The target is a glyoxalase from Alphaproteobacteria.

Target sequence: MPNAKPTVTKFQGARLIPNLVYHDADEAIIWLDRAFGFTVLLRVEGEGGRIDHAQLVRGEMMIMLSSTRDDAYGKNFDTPKVAGISTQGAYIIVEDVAAAYERALAAGAQAIMPLRTQDYGGEGFTVSDPEGHIWSFGDYDPWV

Starting antibody Fv, with the heavy chain (HC) and light chain (LC) each numbered sequentially: VH: QVQLQQSGADLVRPGASVKLSCTASGFTYKYFRIHWVKQRPEQGLEWIGRISLYLGTIKYAPKFQDKATLTADTSSNTAYLQLSSLTSEDTAVYYCGRRTILDSWGQGTTLTVSS VL: DIVMTQSQKLMSTSVGDRVSITCKASQIVNIMLAWYQQKPGQSPKPLIYLASTRFTGVPDRFTGSGSGTDFTLTINNVQSDDLADYFCLQNFWYPLTFGAGTKLELK

Predicted structure:
Amino acid sequence: MPNAKPTVTKFQGARLIPNLVYHDADEAIIWLDRAFGFTVLLRVEGEGGRIDHAQLVRGEMMIMLSSTRDDAYGKNFDTPKVAGISTQGAYIIVEDVAAAYERALAAGAQAIMPLRTQDYGGEGFTVSDPEGHIWSFGDYDPWV
Amino acid sequence: QVQLQQSGADLVRPGASVKLSCTASGFTYKYFRIHWVKQRPEQGLEWIGRISLYLGTIKYAPKFQDKATLTADTSSNTAYLQLSSLTSEDTAVYYCGRRTILDSWGQGTTLTVSS
Amino acid sequence: DIVMTQSQKLMSTSVGDRVSITCKASQIVNIMLAWYQQKPGQSPKPLIYLASTRFTGVPDRFTGSGSGTDFTLTINNVQSDDLADYFCLQNFWYPLTFGAGTKLELK
């Protein structure tokens, strides 16, 4: 008889993981911890001093990032500063939105939408990182 | 193998300016940062600032914001530290280092400020 | 500025011993803590970054531990070549700041 169910991984982390590129991925690893609390779990250095792959975690959330690369695959990705605009952002649910906002600004994030009350209650903000990637934070939880 | 080659020792008078250099080699990925660190026996190691050679971004320690100027020449992978209005307090060994984890250090440049 | 405190300025040891050098940050720096070795007349030599990861080529007898504010560099089976100054660096907040160092010498 077939197995009744597949099993989820032991840690049950998020199944959607943003995958970003940075020109200065070494600094991005440090900055994303400083600004947003994403702590490096894995850092893989590649040839020539680039970062081939990095994984940063905050609770059940993970982001992946790497240095830019010039091959056919890599040319599909660049930073918002180089492209002139971002086509997506991330929304991160946090309990203390005001503290997250102060932390992000202290690390040098640029406010796009300052801390404010959301239309349906709670608080939220949106910032850009040093290479132009967009990050939103709020206490609105669309799952409840 | 990453190498950071710094300019040679210098003896200068108070009130002058000096420009120290740090040339990086041994890697092909161009988006990195060069940090500058001052060392004196009684004051230990002090971070001056850093510059991204290709991105052009710069950050200074507040203590050095009026003393130091960081520049770069991307064609030669060279970073420069210019120190102005030199005093005896600027007598030190100056190091450059690569990346914010400082995984490579130059050999150091001894600067002596004396009349 | 984040103050990095190495409470022991001088430590005496013998070849083969296990030595622990501590570093305390005045504020949380998570795991963004590095250790360097420096001998007289030489530039600093990288040992540990991200609190516990050895730089390439660093012997296994050097280990780093800690997170937040309290960090330790442990040298197992001390060799005569390990006699040097050791200092920590926090690279979480600008400006980057160094500990004042711990000198390791033979008894």

Every structure and binding outcome here comes from prediction, and none has been measured.

It would seem that HC T28S leaves predicted affinity for the target much lower. In the starting design, HC T28 of CDR-H1 only grazes target G48, yet with serine the model finds no reliable binding pose. So faint a contact does not explain the loss, though the missing methyl group may matter to the loop's shape. The starting design remains the parent sequence.

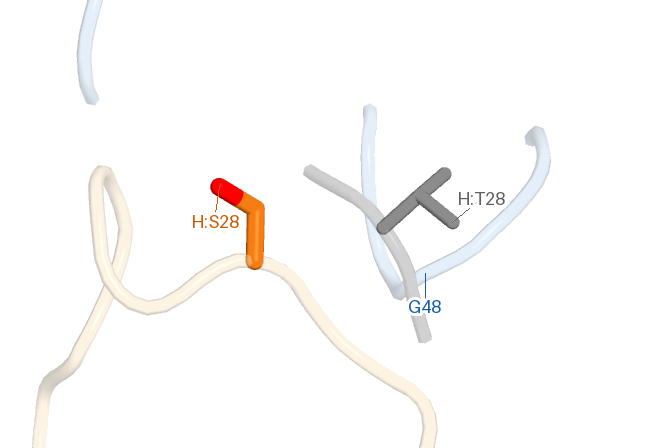
HC T28S near target G48, with the old side chain in gray, the new one in orange and target residues in blue. Here and below, any dashes link polar atoms that lie close in one sampled model; some don't hold up in repeat predictions, and the text doesn't count them.

With HC R98L, the modelled interaction is essentially undisturbed. The arginine, at the base of CDR-H3, just brushes target E45 and G49. Leucine makes no lasting contact, while LC Y49 comes to rest against target R43. The charge at HC 98 appears to contribute little in this background, and the substitution is not kept.

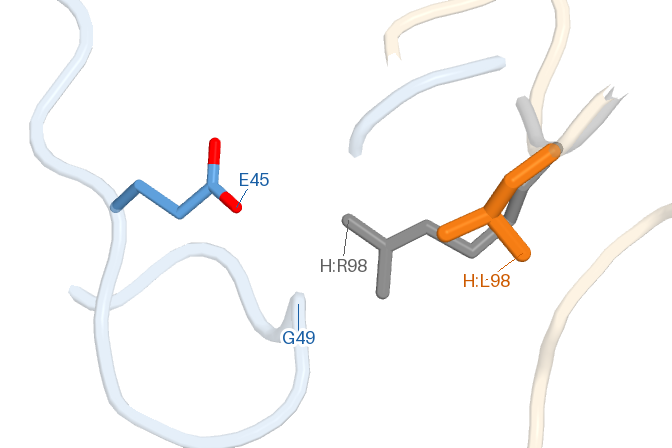
HC R98L with target E45 and G49.

For LC N30H, the predicted affinity flag is sharply down. LC N30 in CDR-L1 hydrogen bonds to target D33, and the histidine design cannot be placed on the target with confidence. Histidine can also donate a hydrogen bond, so the likely difficulty is that its larger ring does not fit where the small amide does. The asparagine stays.

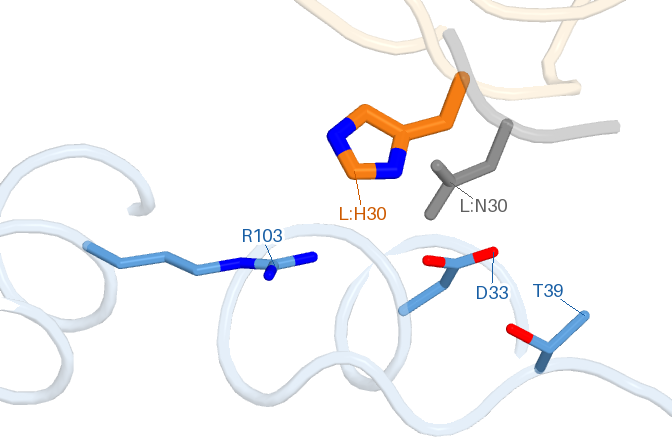
LC N30H with target D33, T39 and R103.

For binding to the target, HC F27I is predicted to be detrimental. Neither residue makes a persistent target contact from this CDR-H1 position, but HC R99 stops packing against target D26. A phenylalanine here commonly supports the loop from within, so the effect may be indirect. The parent sequence is unchanged.

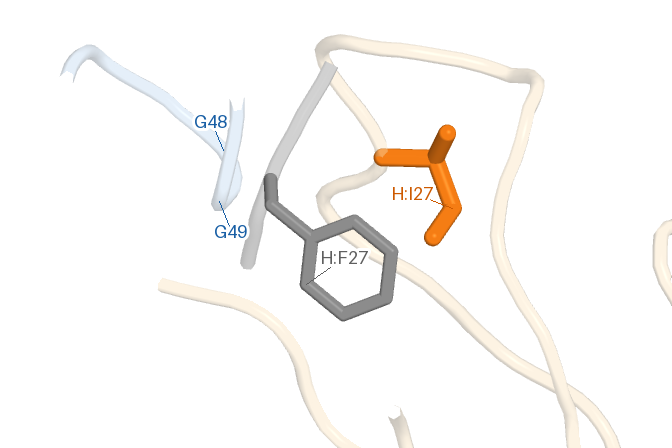
HC F27I near target G48 and G49.

The computed outcome of HC R99Y with LC F92L is a large loss of engagement, with no dependable pose. In the parent sequence, HC R99 of CDR-H3 forms salt bridges with target D26 and E45 and hydrogen bonds to the backbone of target G49, though it also lies near the positive target R43. LC F92 of CDR-L3 lies against target D33 and R34, and its backbone hydrogen bonds to the latter. Tyrosine cannot supply the charge, and leucine lacks the flat aromatic face. Either could be responsible, and both are dropped.

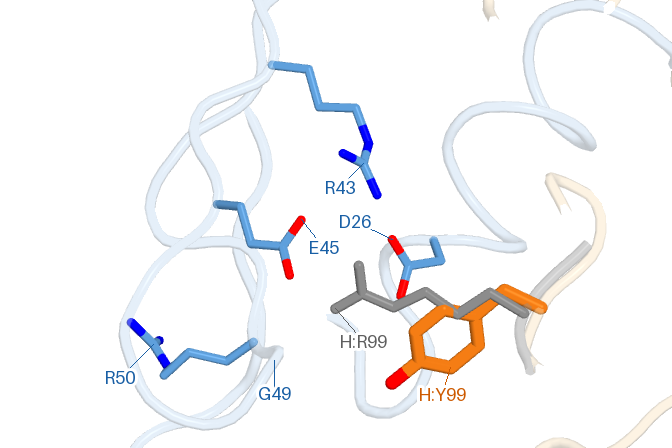
HC R99Y laid onto the parent pose, with target D26, R43, E45 and G49.

HC R33Q with LC W93Y, compared with the parent sequence, produces tighter predicted binding. HC R33 in CDR-H1 forms salt bridges with target D24 and E27, and glutamine replaces these with neutral hydrogen bonds to the same residues. In CDR-L3, LC Y93 packs against target R34 as the tryptophan does. HC R99 loses its packing on target D26, and HC T100 its hydrogen bond to target E27.

The contacts do not readily explain the gain, and neither substitution can be credited alone. They do suggest that this acidic patch can be served by an uncharged donor. The design becomes the parent sequence.

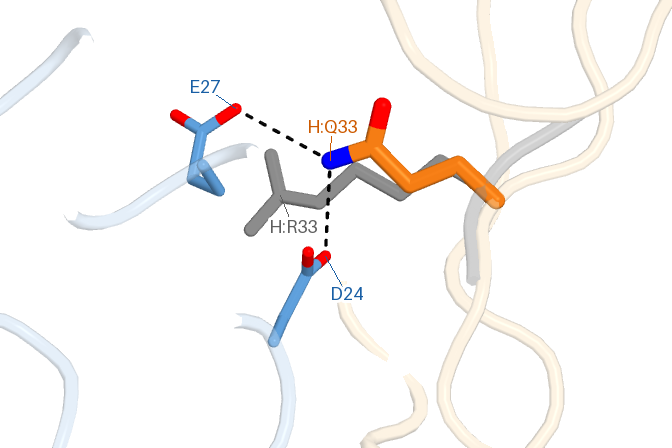
HC R33Q with target D24 and E27.

HC T100S seems to leave predicted affinity about where it is. The CDR-H3 threonine rests on target I30, whereas serine gives up that contact and hydrogen bonds to target E27 through both backbone and side chain. HC Q33 loses its hydrogen bonds to target D24 and E27 and packs on the latter instead, and HC Y29 loses its bond to the backbone of target T68. New packing joins HC L55 to target E131 and LC L50 to target R43. Gains and losses plausibly cancel, and the parent sequence keeps threonine.

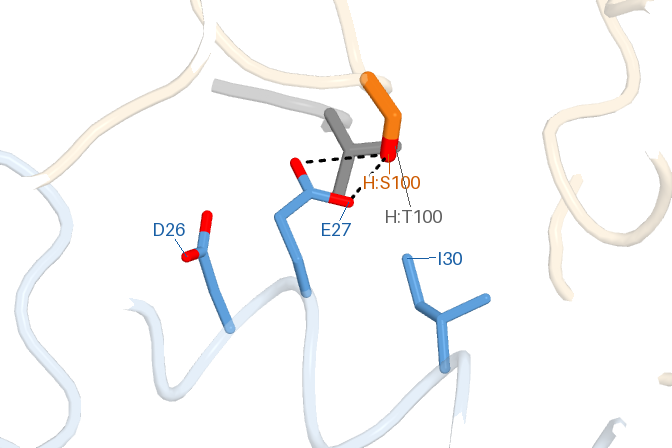
HC T100S with target D26, E27 and I30.

Due to HC Y29F with LC Y94R, the modelled interaction is undermined. HC Y29 in CDR-H1 packs against target H23, R50 and S67, and hydrogen bonds to target T68 and to the backbones of H23 and T68. Phenylalanine holds none of these contacts, which suggests that the hydroxyl helps seat the ring. In CDR-L3, LC R94 turns the tyrosine's hydrogen bond with target E27 into a salt bridge, but brings a positive charge close to target R34.

HC F32 and HC Y54 pick up packing on nearby target loops, while HC L55 leaves target H23. Either substitution could contribute to the decline, and neither is kept.

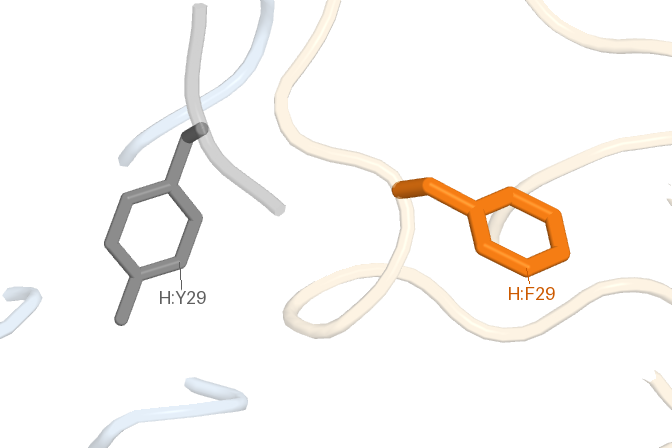
HC Y29F, with the old binder laid onto the new pose and no target residue close enough to draw.

For HC Y29A, the predicted affinity flag is down. Alanine loses all of the tyrosine's contacts, and HC Y31 and HC L55 also come away from target H23. Replacement contacts, including a salt bridge from HC K30 to target D70 and packing of HC F32 on target G49, apparently fall short. This single substitution shows that the tyrosine matters to the prediction, probably as an anchor for its neighbors too. It stays in the parent sequence.

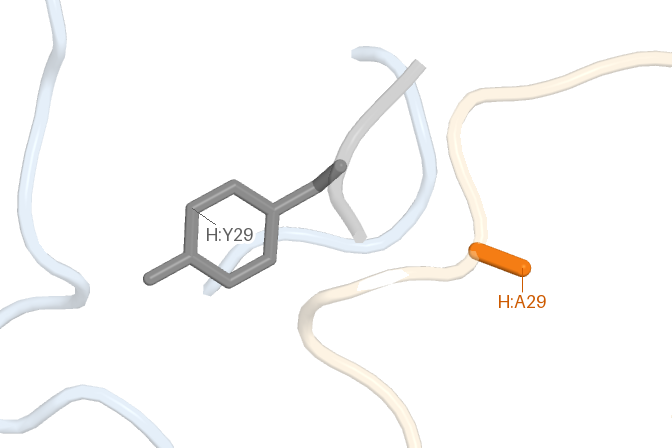
HC Y29A, with the old binder laid onto the new pose and no target residue within drawing range.

For binding to the target, HC L55R with LC N30Y is predicted to be strongly detrimental, and no credible pose emerges. HC L55 in CDR-H2 packs against target H23, and arginine puts a long, positive side chain in its place. LC N30Y again replaces the amide that bonds to target D33 with a ring. That echoes the histidine result, but the effect of the arginine cannot be separated out. Both are discarded.

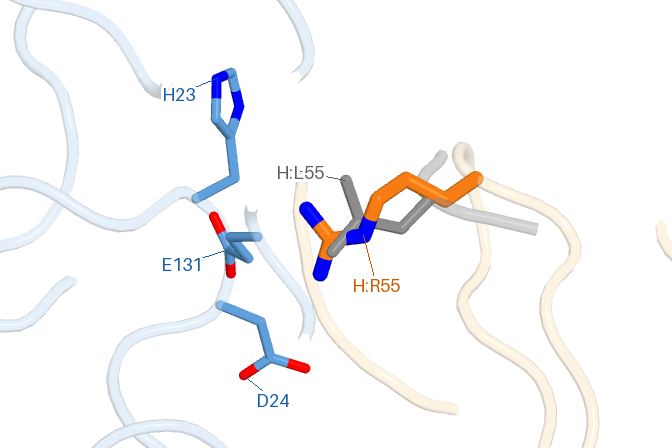
HC L55R laid onto the parent pose, with target H23, D24 and E131.

The computed outcome of HC L55D with LC L50W is an improvement in engagement. HC D55 trades the leucine's packing on target H23 for a salt bridge with target K81. In CDR-L2, LC L50 touches only target V40, whereas the broad indole of tryptophan spans target I29, V40 and R43. Alongside it, the framework residue LC Y49 packs against and hydrogen bonds to target E45, and LC T53 hydrogen bonds to target R43.

Two like-charge approaches also disappear, HC R99 to target R43 and HC D103 to target E45, while HC Y29 loses its bond to the backbone of target T68. Better charge pairing and fuller packing could both contribute. The pair is carried forward as the new parent sequence.

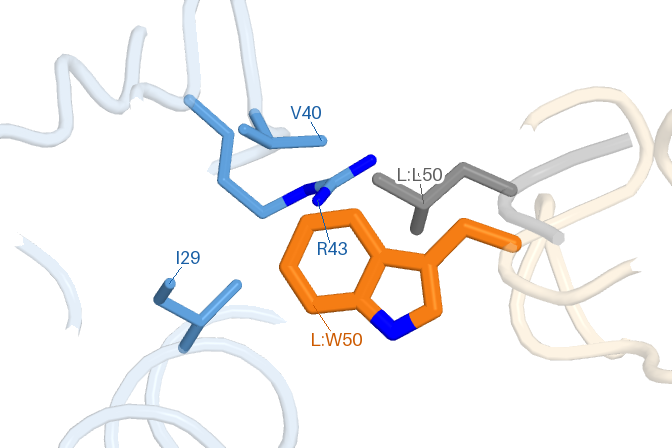
LC L50W with target I29, V40 and R43.

HC R99N with LC Y49R, set against the parent sequence, produces looser predicted binding. HC R99 has a salt bridge to target D26 and packs on target G49, but the short, neutral asparagine hardly reaches either. LC R49 exchanges the tyrosine's packing and hydrogen bond at target E45 for a salt bridge. Its neighbor LC W50 gains a hydrogen bond to target E45 and loses contact with target V40. The new ion pair seemingly does not repay what is given up, though the two substitutions cannot be judged apart. Neither is kept.

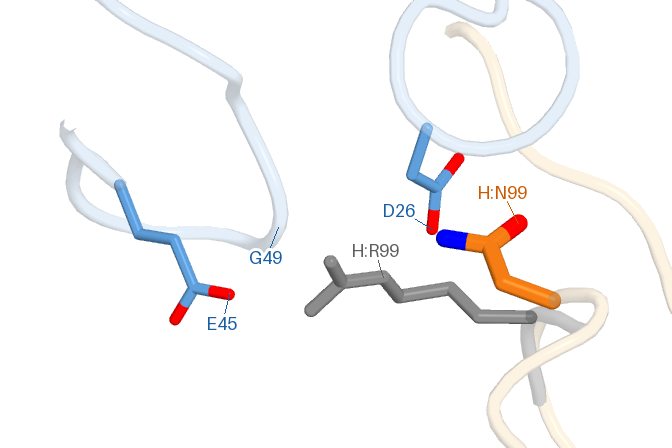
HC R99N with target D26, E45 and G49.

It would seem that LC N91T with LC Y93W leaves predicted affinity lower. LC N91 in CDR-L3 skims target I30, and threonine skims both target I30 and R34. The restored LC W93 packs against target R34, as the tyrosine does. These nearly unchanged contacts do not account for the decline. The result is consistent with a preference for tyrosine at LC 93, but the threonine could equally be the cause. The parent sequence stands.

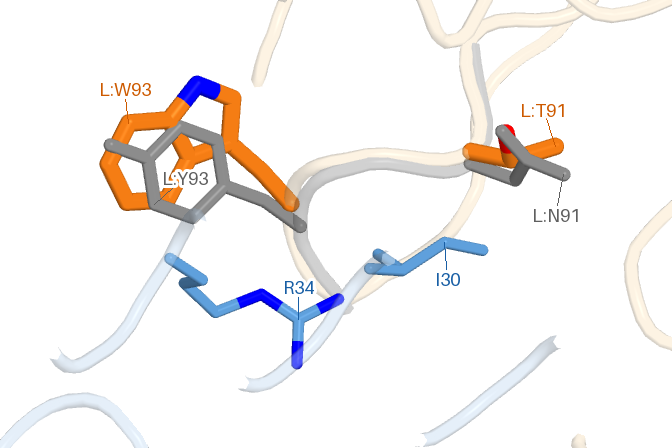
LC Y93W and LC N91T with target I30 and R34.

Due to HC D55N with HC R99K, the modelled interaction is severely undermined, and no trustworthy pose remains. Asparagine removes the charge that pairs with target K81. Lysine keeps the charge facing target D26, but is shorter than arginine and lacks its flat, multi-donor guanidinium group. Both changes look conservative, yet each alters a salt bridge, which may be why the pair fares so poorly. Both are dropped.

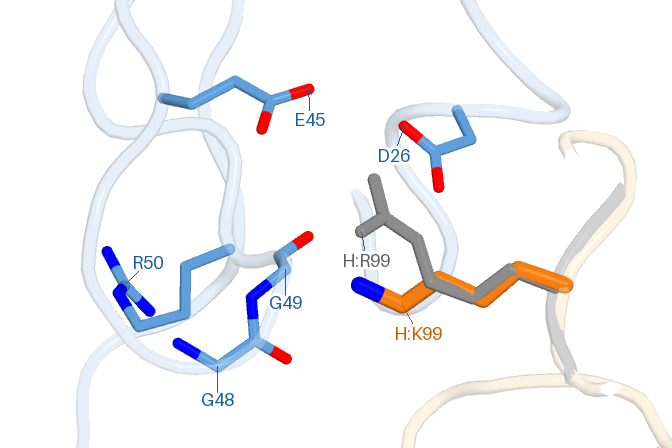
HC R99K laid onto the parent pose, with target D26, E45, G49 and R50.

For HC T100S, now on the parent sequence containing HC D55 and LC W50, the predicted affinity flag is up. As before, serine gives up packing on target I30 and hydrogen bonds to target E27 through backbone and side chain. HC Q33 gains packing on target E27 and loses its bond to target D24, and LC Y94 loses its bond to target E27.

The local exchange resembles the one that was neutral earlier, so its value seems to depend on the background. Perhaps the contact with target I30 is easier to spare with LC W50 covering the adjacent surface. The substitution is carried forward.

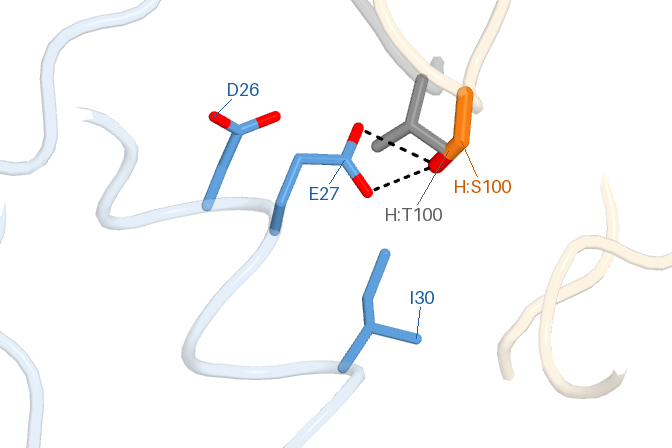
HC T100S with target D26, E27 and I30.

For binding to the target, HC R98S with LC W50Y is predicted to be highly detrimental, leaving no convincing pose. In this parent sequence, HC R98 hydrogen bonds to the backbone of target G48, which serine is probably too short to reach. LC W50 covers target I29, I30, V40 and R43, and tyrosine offers a smaller ring with a polar tip. The earlier tolerance of HC R98L might point toward the tryptophan, but the arginine had no such bond then, so the cause is unresolved. Neither substitution is kept.

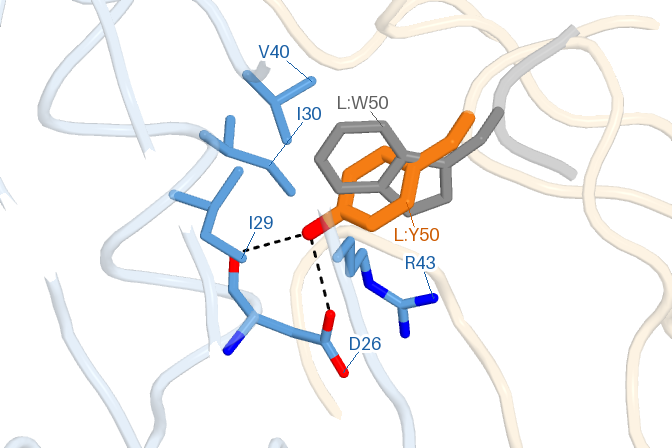
LC W50Y with target D26, I29, I30, V40 and R43.

The best design overall carries HC R33Q, L55D and T100S with LC L50W and W93Y. It has a confidently modelled interface and is predicted to bind far better than the starting design.

Final sequence: VH: QVQLQQSGADLVRPGASVKLSCTASGFTYKYFQIHWVKQRPEQGLEWIGRISLYDGTIKYAPKFQDKATLTADTSSNTAYLQLSSLTSEDTAVYYCGRRSILDSWGQGTTLTVSS VL: DIVMTQSQKLMSTSVGDRVSITCKASQIVNIMLAWYQQKPGQSPKPLIYWASTRFTGVPDRFTGSGSGTDFTLTINNVQSDDLADYFCLQNFYYPLTFGAGTKLELK

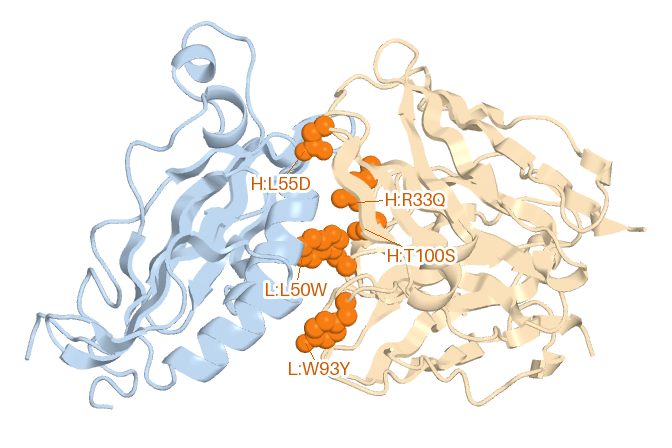
The whole final complex, with the target in pale blue, the binder in pale orange and side chains that differ from the start as orange spheres.

The predictions favor a binder that follows the target helix from D26 to R34 and grips the loops and strand beside it. On the heavy chain, they favor tyrosine at HC 29 for packing and hydrogen bonding around target H23 and T68, arginine at HC 99 facing target D26, and an acid at HC 55 facing target K81. Target E27 is well served by neutral polar residues, HC Q33 and HC S100, with serine helping only once HC D55 and LC W50 are present.

On the light chain, they favor a broad aromatic at LC 50 over target I29, I30, V40 and R43, flanked by the hydrogen bonding LC Y49 and LC T53. They also favor a small amide at LC 30 for target D33, and aromatics at LC 92 and 93 against target R34. Several of these preferences rest on paired substitutions and hold most firmly in combination.

The predictions argue against rings at LC 30, against stripping HC Y29, and against disturbing HC F27 or T28, despite how little those two touch the target. Every design that replaces HC R99 fares worse, though always with a second substitution. Adding arginine merely because the surface is acidic finds no support, perhaps because target R34, R43 and K81 lie among those acids.